Interviewer: The target is a DUF3168 domain-containing protein from Rhodobacterales.

Target sequence: MEEQLRALLLNDGGISSHVANRVNFGTHPQGQPFPAVVLTTISDSEGYTLQGPNGVSEARVQVDCYADSYGAAKLLSRAVRSLLSGYQNGAFQGVFLAGSRDSREGGSNDAERPYRTSMDFMVQFTNT

Starting minibinder: SLKREIRRAYRRLMRLVRRVKNDPYVPRLQKRMLLSWAEILKGQVRAAMRDPVVSREEARIVLSNANMLSRLAERYLREAEARRRQ

Structure prediction before any mutation:
């Protein structure tokens, strides 16, 4: 699921025009610029992130859209939302936007304090 | 209107959700997943109906989710019918 989700984002022109290849799970690599997307699988239970009947699994994925301005973070988040909200294709049985929120990182200087728009997506995925 | 479109999509979804819930050939995990997502959508629909005017962006999100869930429910029912015939 994670590899396919990252690839889906990278193959979208609306997203890659903002972030190029800067879509990563876990963290934004040190020294790379913004805008960027960070994905975190929040997975609430083994039974819901594991294959159920017919090989379908469910996961919760947090998508963080970082940028150097509030407006740029919102534009990136809108591109992600346009692709993912209601997405249903191939192994992705369904992608559902559950919520979103805005914040700013609490670093010591502007370079360490990007703006962030976070979205929670519920993802149903089949391995076959 | 956008509110009318949302109500129509939501009512269609809820009819499908009821059919899935009551179908003995739909696996319990699929029922649980669909019902859980439908509850979140219900909250989104309620929020949209409270606004005096629903924005196009808000409506797009709610309609997109409702239509995706309806397609998922329809798939579950088709798979359940196939299992019943086996």
């Amino acid at each position: 699921m994670e590899e396919q989700l990252r690839a889906l984002l990278l193959n979208d022109g609306g997203i890659s025009s903002h972030v190029a290849n800067r879509v990563n799970f876990g963290t934004h690599p040190q020294g790379q610029p913004f805008p960027a997307v960070v994905l975190t699988t929040i997975s609430d239970s083994e039974g819901y992130t594991l294959q159920g009947p017919n090989g379908v699994s469910e996961a919760r994925v947090q998508v963080d859209c970082y940028a150097d301005s509030y407006g740029a973070a919102k534009l990136l988040s809108r591109a992600v939302r346009s692709l993912l909200s209601g997405y249903q294709n191939g192994a992705f049985q369904g992608v559902f936007l559950a919520g979103s929120r805005d914040s700013r990182e609490g670093g010591s200087n502007d370079a360490e304090r990007p703006y962030r728009t976070s979205m929670d997506f519920m993802v149903q995925f089949t391995n076959t | 209107s956008l509110k009318r479109e949302i109500r129509r999509a939501y009512r269609r979804l809820m009819r499908l959700v009821r059919r899935v819930k009551n179908d003995p050939y739909v696996p319990r995990l699929q029922k649980r997943m669909l019902l859980s997502w439908a509850e979140i959508l219900k909250g989104q629909v309620r929020a949209a109906m409270r606004d005096p005017v629903v924005s196009r962006e808000e409506a797009r999100i709610v309609l997109s989710n409702a239509n995706m869930l309806s397609r998922l429910a329809e798939r579950y029912l088709r798979e359940a019918e196939a299992r019943r015939r086996q």

Designer: All structures and binding outcomes here are predicted, not measured.

Interviewer: If we swap in M33K and E57Y, does the binder hold onto the target any differently?

Designer: Yes, it is predicted to lose hold, so both changes are dropped. Binder Met33 lies against target Glu58 and Gln124, while binder Glu57 forms salt bridges with target Arg78 and Arg81. Tyrosine cannot keep that charge pairing, but the variant has no reliable placement, and either change could be responsible.

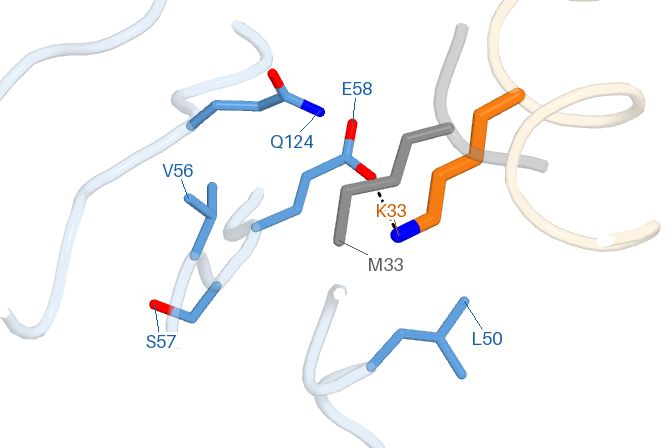
M33K near target Glu58 and Gln124, with the old side chain gray, the new one orange and target residues blue. Here and below, any dashes link polar atoms that lie close in one sampled model; the text goes by what most predictions agree on, which may be fewer bonds.

Interviewer: Do L29A and M33F improve complementarity with the target?

Designer: Yes, predicted binding improves, and this becomes the parent sequence. The binder repositions, with its Phe33 against target Tyr48, Leu50, Glu58 and Met122. Binder position 29 goes from no stable contact to grazing target Leu50. The aromatic ring's broad, greasy face is the likelier contributor, though the changes come together.

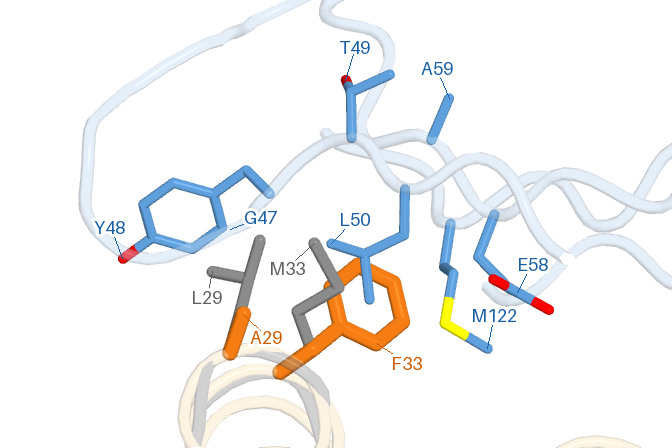
M33F and L29A near target Tyr48, Leu50, Glu58 and Met122, with the old binder overlaid on the new pose.

Interviewer: Up, down or flat: how do Q44S and E79L affect binding?

Designer: Sharply down in the prediction, so the parent sequence stays. Binder Gln44 touches target Phe96 and hydrogen-bonds to the target's Leu97 backbone, while binder Glu79 meets target Pro53. Serine may be too short to reach that backbone, but the variant's placement is too uncertain to tell.

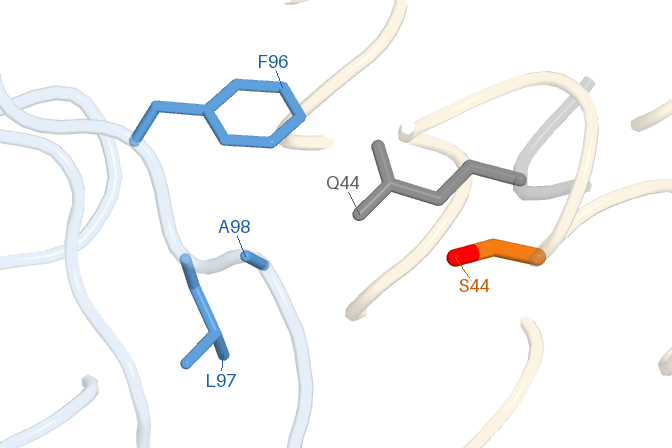
Q44S beside target Phe96, Leu97 and Ala98.

Interviewer: What are W37L and R75K likely to do to binding?

Designer: Likely diminish it, and neither is kept. Binder Trp37 spans target Arg60, Phe96, Ala98, Phe121 and Met122; leucine retains only Phe96 and Met122 as the binder moves. Binder Arg75's salt bridge to target Glu58 also goes, with lysine just brushing target Gln93. Either loss could matter.

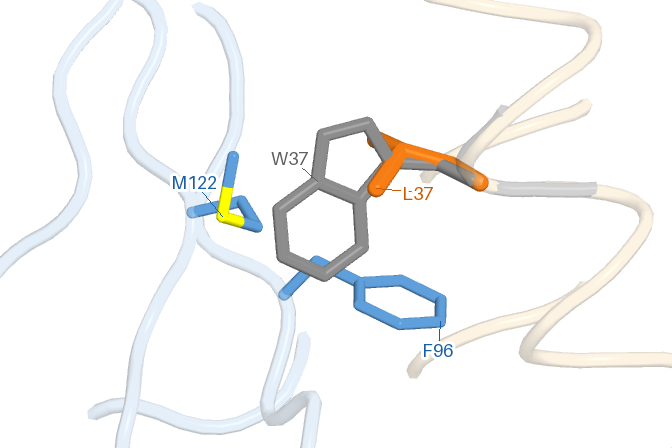
W37L by target Phe96 and Met122, with the old binder overlaid on the new pose.

Interviewer: By your best estimate, does N65D strengthen, weaken or preserve binding?

Designer: It weakens it greatly, by this estimate, and is discarded. Asn65, on the binder's third helix, rests against target Phe96, whereas the aspartate variant finds no convincing fit. The two side chains have similar shapes, so the likely problem is burying a negative charge beside an aromatic ring.

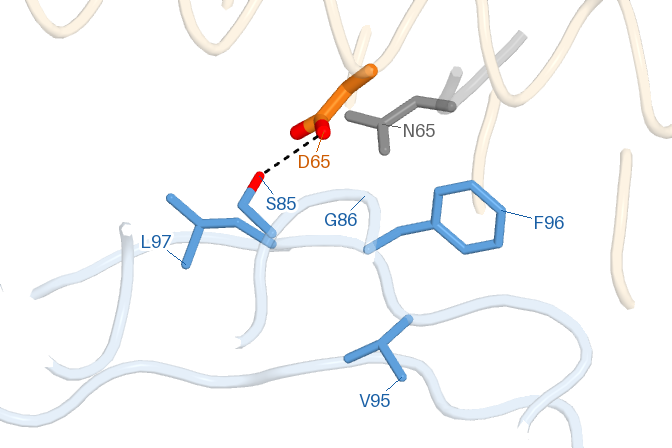
N65D near target Ser85, Phe96 and Leu97.

Interviewer: Would Q30I and F33N tighten or loosen the grip?

Designer: Loosen it, the prediction says, so we keep the parent sequence. Binder Gln30 only skims target Leu50, and isoleucine finds no lasting partner. Binder Asn33 hydrogen-bonds to target Glu58 in an altered pose, but gives up the ring's contacts with target Tyr48, Leu50 and Met122. That polar bond may be poor compensation for the lost packing.

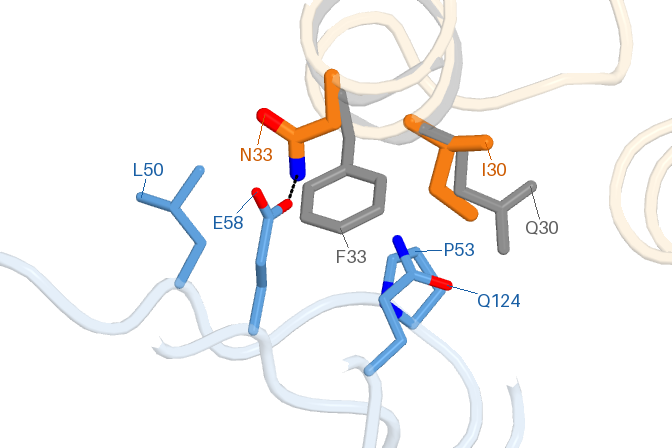
F33N and Q30I near target Leu50, Glu58 and Gln124, with the old binder overlaid on the new pose.

Interviewer: With W37M and N65Q swapped in, does the binder hold on any differently?

Designer: Yes, it is predicted to hold on far better, giving a new parent sequence. The binder resettles, with its Met37 covering just target Phe96 and Met122. Where binder Asn65 met only target Phe96, the longer Gln65 also reaches Ser85 and Leu97, hydrogen-bonding to the Leu97 backbone. That reach looks useful, but this trial cannot divide the credit.

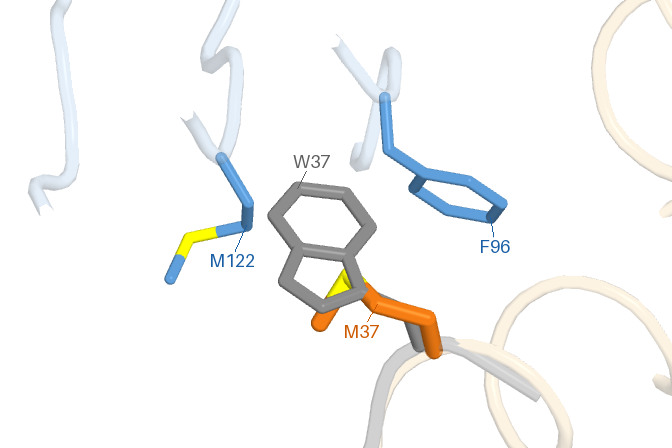
W37M by target Phe96 and Met122, with the old binder overlaid on the new pose.

Interviewer: Do L69W and E79K make the surfaces more complementary?

Designer: No, predicted binding becomes much worse, and both are rejected. Binder Leu69 sits against target Phe96, while binder Glu79 hardly reaches target Asn54. The variant has no dependable binding arrangement. Tryptophan may crowd Phe96, although the charge reversal could also contribute.

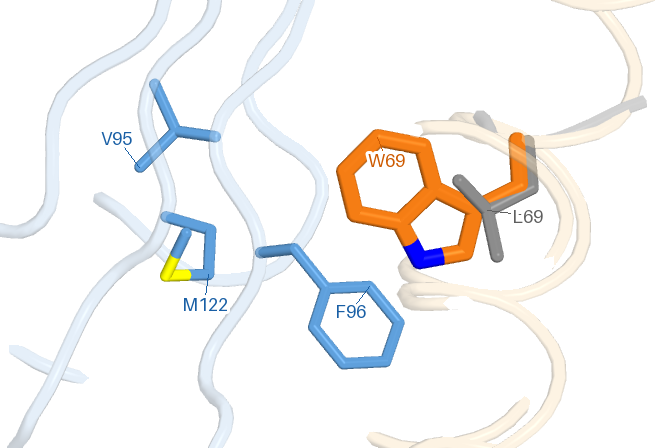
L69W near target Val95, Phe96 and Met122, with the variant overlaid on the earlier design's pose.

Interviewer: Is binding up, down or flat with M37Q and E79D?

Designer: Far down, as modelled, so neither carries forward. Binder Met37 lies against target Phe96 and Met122, and a polar amide probably suits that greasy patch poorly. Shortening the peripheral binder Glu79 seems milder, but with no trustworthy structure for the variant, that remains an inference.

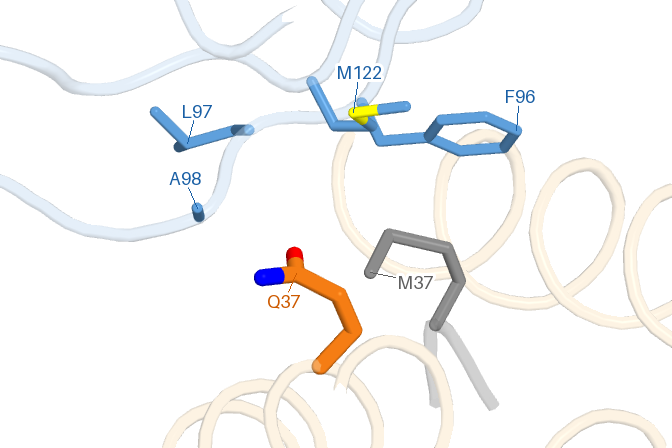
M37Q near target Phe96, Leu97, Ala98 and Met122.

Interviewer: What would I40M and Y76Q probably do?

Designer: Likely next to nothing, and the parent sequence stands. Binder Met40 keeps isoleucine's contacts with target Phe96 and Ala98 and adds Met122. Binder Gln76 loses tyrosine's hydrogen bond to target Gln124. A gain and a loss may cancel, or both may be minor.

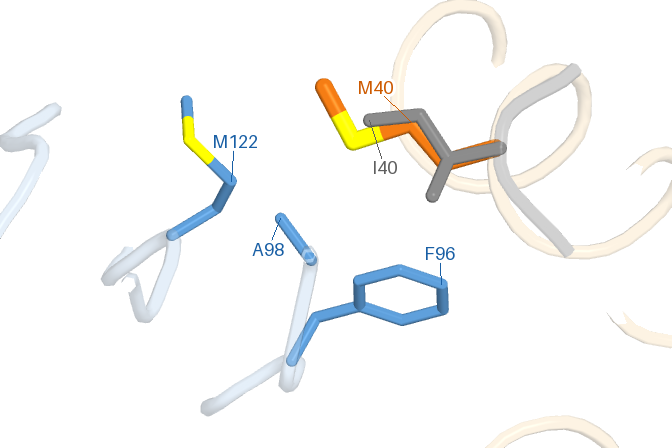
I40M beside target Phe96, Ala98 and Met122.

Interviewer: Do you estimate that M37A strengthens, weakens or preserves binding?

Designer: It strengthens it, by this estimate, and joins the parent sequence. Despite its size, Ala37 on the binder's second helix still touches target Phe96 and Met122. Binder Phe33 gains target Val123, binder Tyr76 settles against target Gln124, and binder Glu58 pairs with target Arg81, though some other contacts lapse. A small nonpolar side chain may let its neighbors seat better.

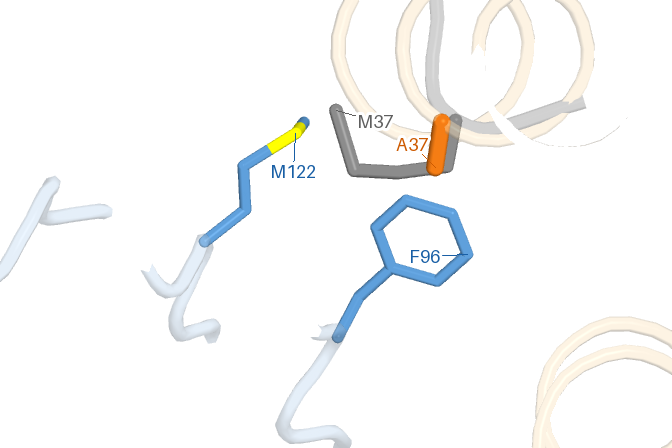
M37A facing target Phe96 and Met122.

Interviewer: Would Q30M make the grip tighter or looser?

Designer: Neither, likely, so it is not adopted. Binder Gln30 skims target Glu58 and Gln124, while methionine rests on target Val56. Small gains elsewhere accompany the loss of binder Glu58's salt bridge to target Arg81. This position seems to contribute little with either residue.

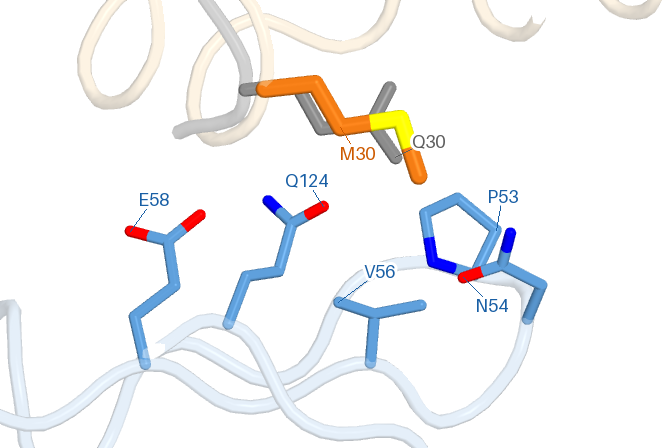
Q30M near target Val56, Glu58 and Gln124.

Interviewer: If we swap in L69F, does the hold change?

Designer: Yes, the predicted hold is much weaker, so leucine stays. Both side chains touch target Phe96, but with phenylalanine, binder Ala37 loses target Met122, binder Tyr76 loses its packing against target Gln124, and the binder's Glu58 no longer pairs with target Arg81. The larger, rigid ring may wedge the surfaces apart.

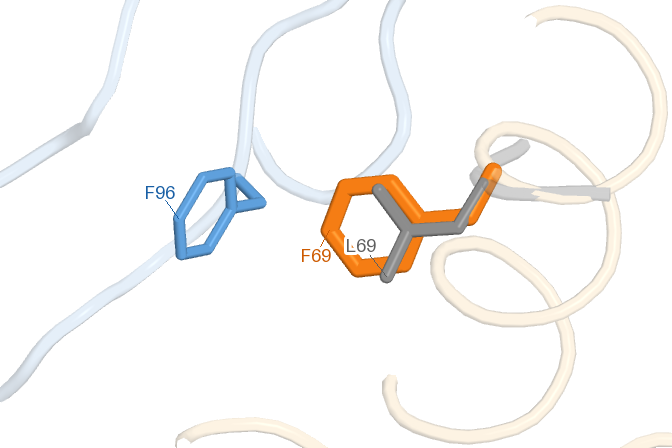
L69F against target Phe96.

Interviewer: Does A37F improve the fit at the interface?

Designer: No, computed binding worsens greatly, and alanine remains. Phenylalanine meets the same target residues, Phe96 and Met122, while binder Phe33 loses target Val123 and binder Met68 loses target Val95. The salt bridge to target Arg81 goes too. The ring seems to disturb its neighbors without reaching new partners.

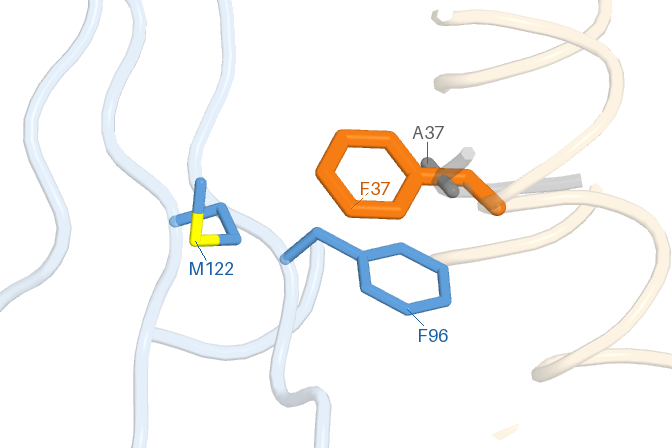
A37F facing target Phe96 and Met122.

Interviewer: Up, down or flat for Q65N?

Designer: Steeply down, by prediction, so glutamine is retained. Binder Asn65 still touches target Phe96 and hydrogen-bonds to target Ser85, but the bond to the target's Leu97 backbone is gone. Binder Met68 also loses target Gly94 and Val95. This isolates glutamine's value in the present parent sequence: its extra carbon probably lets the amide reach the backbone while its neighbors stay seated.

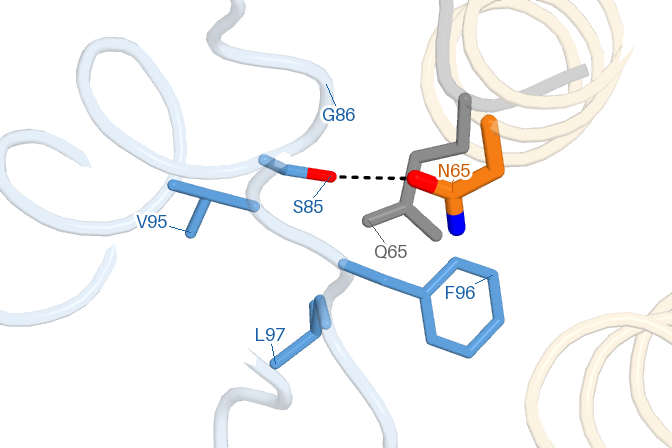
Q65N near target Ser85, Phe96 and Leu97.

Interviewer: What are A37W and I61V likely to do?

Designer: Likely diminish binding, so both are left out. Binder Trp37 reaches well beyond alanine's partners, adding target Gly94, Val123 and Gln124 and a hydrogen bond to target Glu58. Yet binder Phe33 loses target Met122 and Val123. Binder Val61 touches target Arg81, as isoleucine does. Tryptophan's extra contacts may partly offset its bulk, which could explain a smaller drop than with phenylalanine, though valine's effect is not separated.

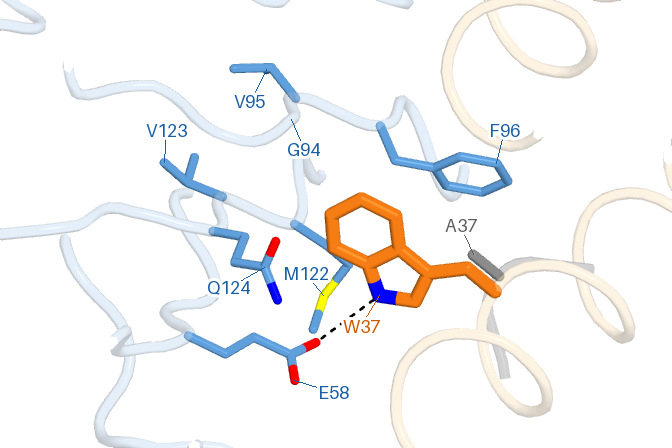
A37W among target Glu58, Phe96, Met122 and Gln124.

Interviewer: What is your best estimate for Q65L with M68R: strengthened, weakened or preserved?

Designer: Greatly weakened, by this estimate, leaving the parent sequence unchanged. No credible complex emerges. Leucine cannot make binder Gln65's hydrogen bond to the target backbone. Arginine brings charge to where binder Met68 spreads across target Gly86, Gln88, Gly94, Val95 and Phe96. Either could account for the drop.

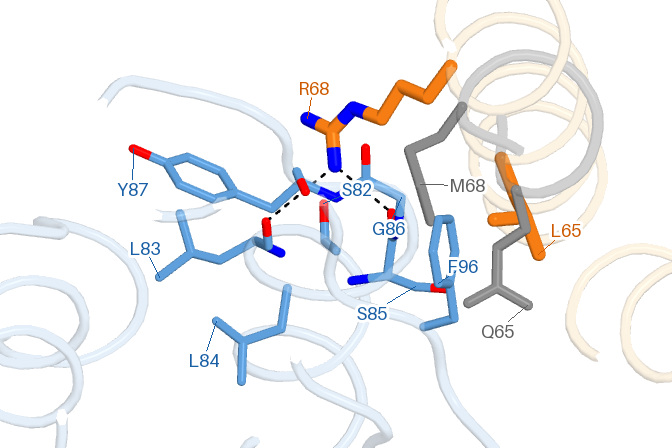
M68R and Q65L near target Ser85, Gly86, Tyr87 and Phe96.

Interviewer: Would Q65Y tighten or loosen the grip?

Designer: Loosen it greatly, in the prediction, so it is set aside. Binder Gln65 fits against target Ser85, Phe96 and Leu97, while the tyrosine variant cannot be placed with any certainty. A bulky ring probably cannot reproduce the slender amide's approach to the backbone.

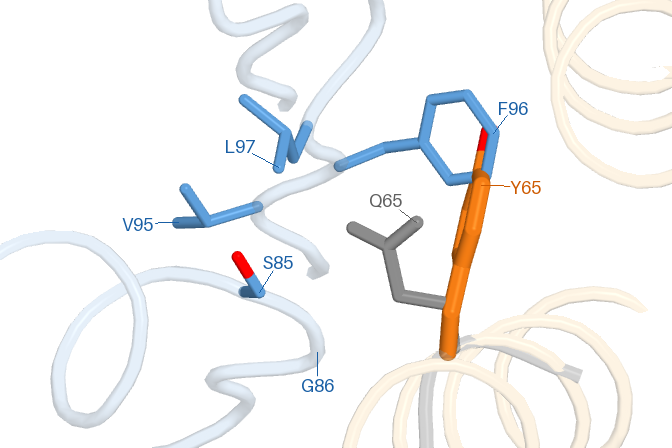
Q65Y near target Ser85, Phe96 and Leu97, with the variant overlaid on the earlier design's pose.

Interviewer: Which design comes out best overall?

Designer: The one carrying L29A, M33F, W37A and N65Q. It has a confidently modelled interface and is predicted to bind far better than the starting design.

Its sequence is: SLKREIRRAYRRLMRLVRRVKNDPYVPRAQKRFLLSAAEILKGQVRAAMRDPVVSREEARIVLSQANMLSRLAERYLREAEARRRQ

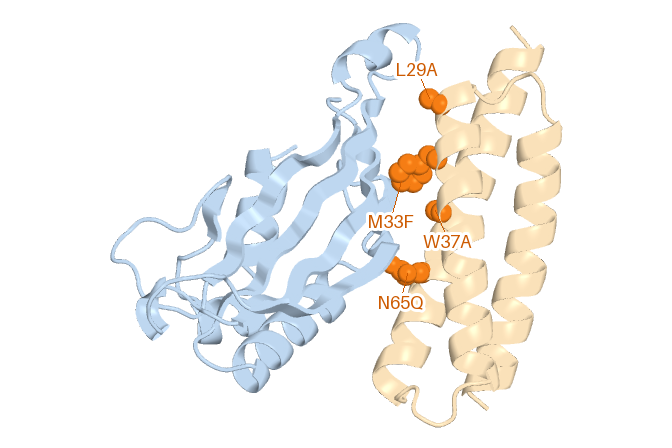
The whole final complex, with the target pale blue, the binder pale orange and side chains that differ from the start as orange spheres.

Interviewer: What does this target want from a binder?

Designer: The predictions favor a close nonpolar fit around target Phe96, supplied by binder Ala37, Ile40, Leu41, Met68 and Leu69. Position 37 does best with small alanine, and position 69 with leucine rather than an aromatic ring. The favored place for a ring is binder position 33, against target Met122 through Gln124, though that evidence comes from paired changes.

They also favor a neutral amide of the right length at binder position 65. Gln65 joins binder Gln44 in hydrogen-bonding to the target's Leu97 backbone. Around this core, binder Glu57 and Glu58 pair with target Arg78 and Arg81, and binder Arg71, Arg75 and Tyr76 hydrogen-bond to target Gln88, Gln93 and Gln124, though none of these is changed on its own.

The things to avoid, by these predictions, are bulky rings at binder positions 37, 65 and 69, a shorter or negatively charged side chain at 65, and probably polar replacements in the nonpolar core. Added contacts at one position are a poor guide unless its neighbors keep theirs.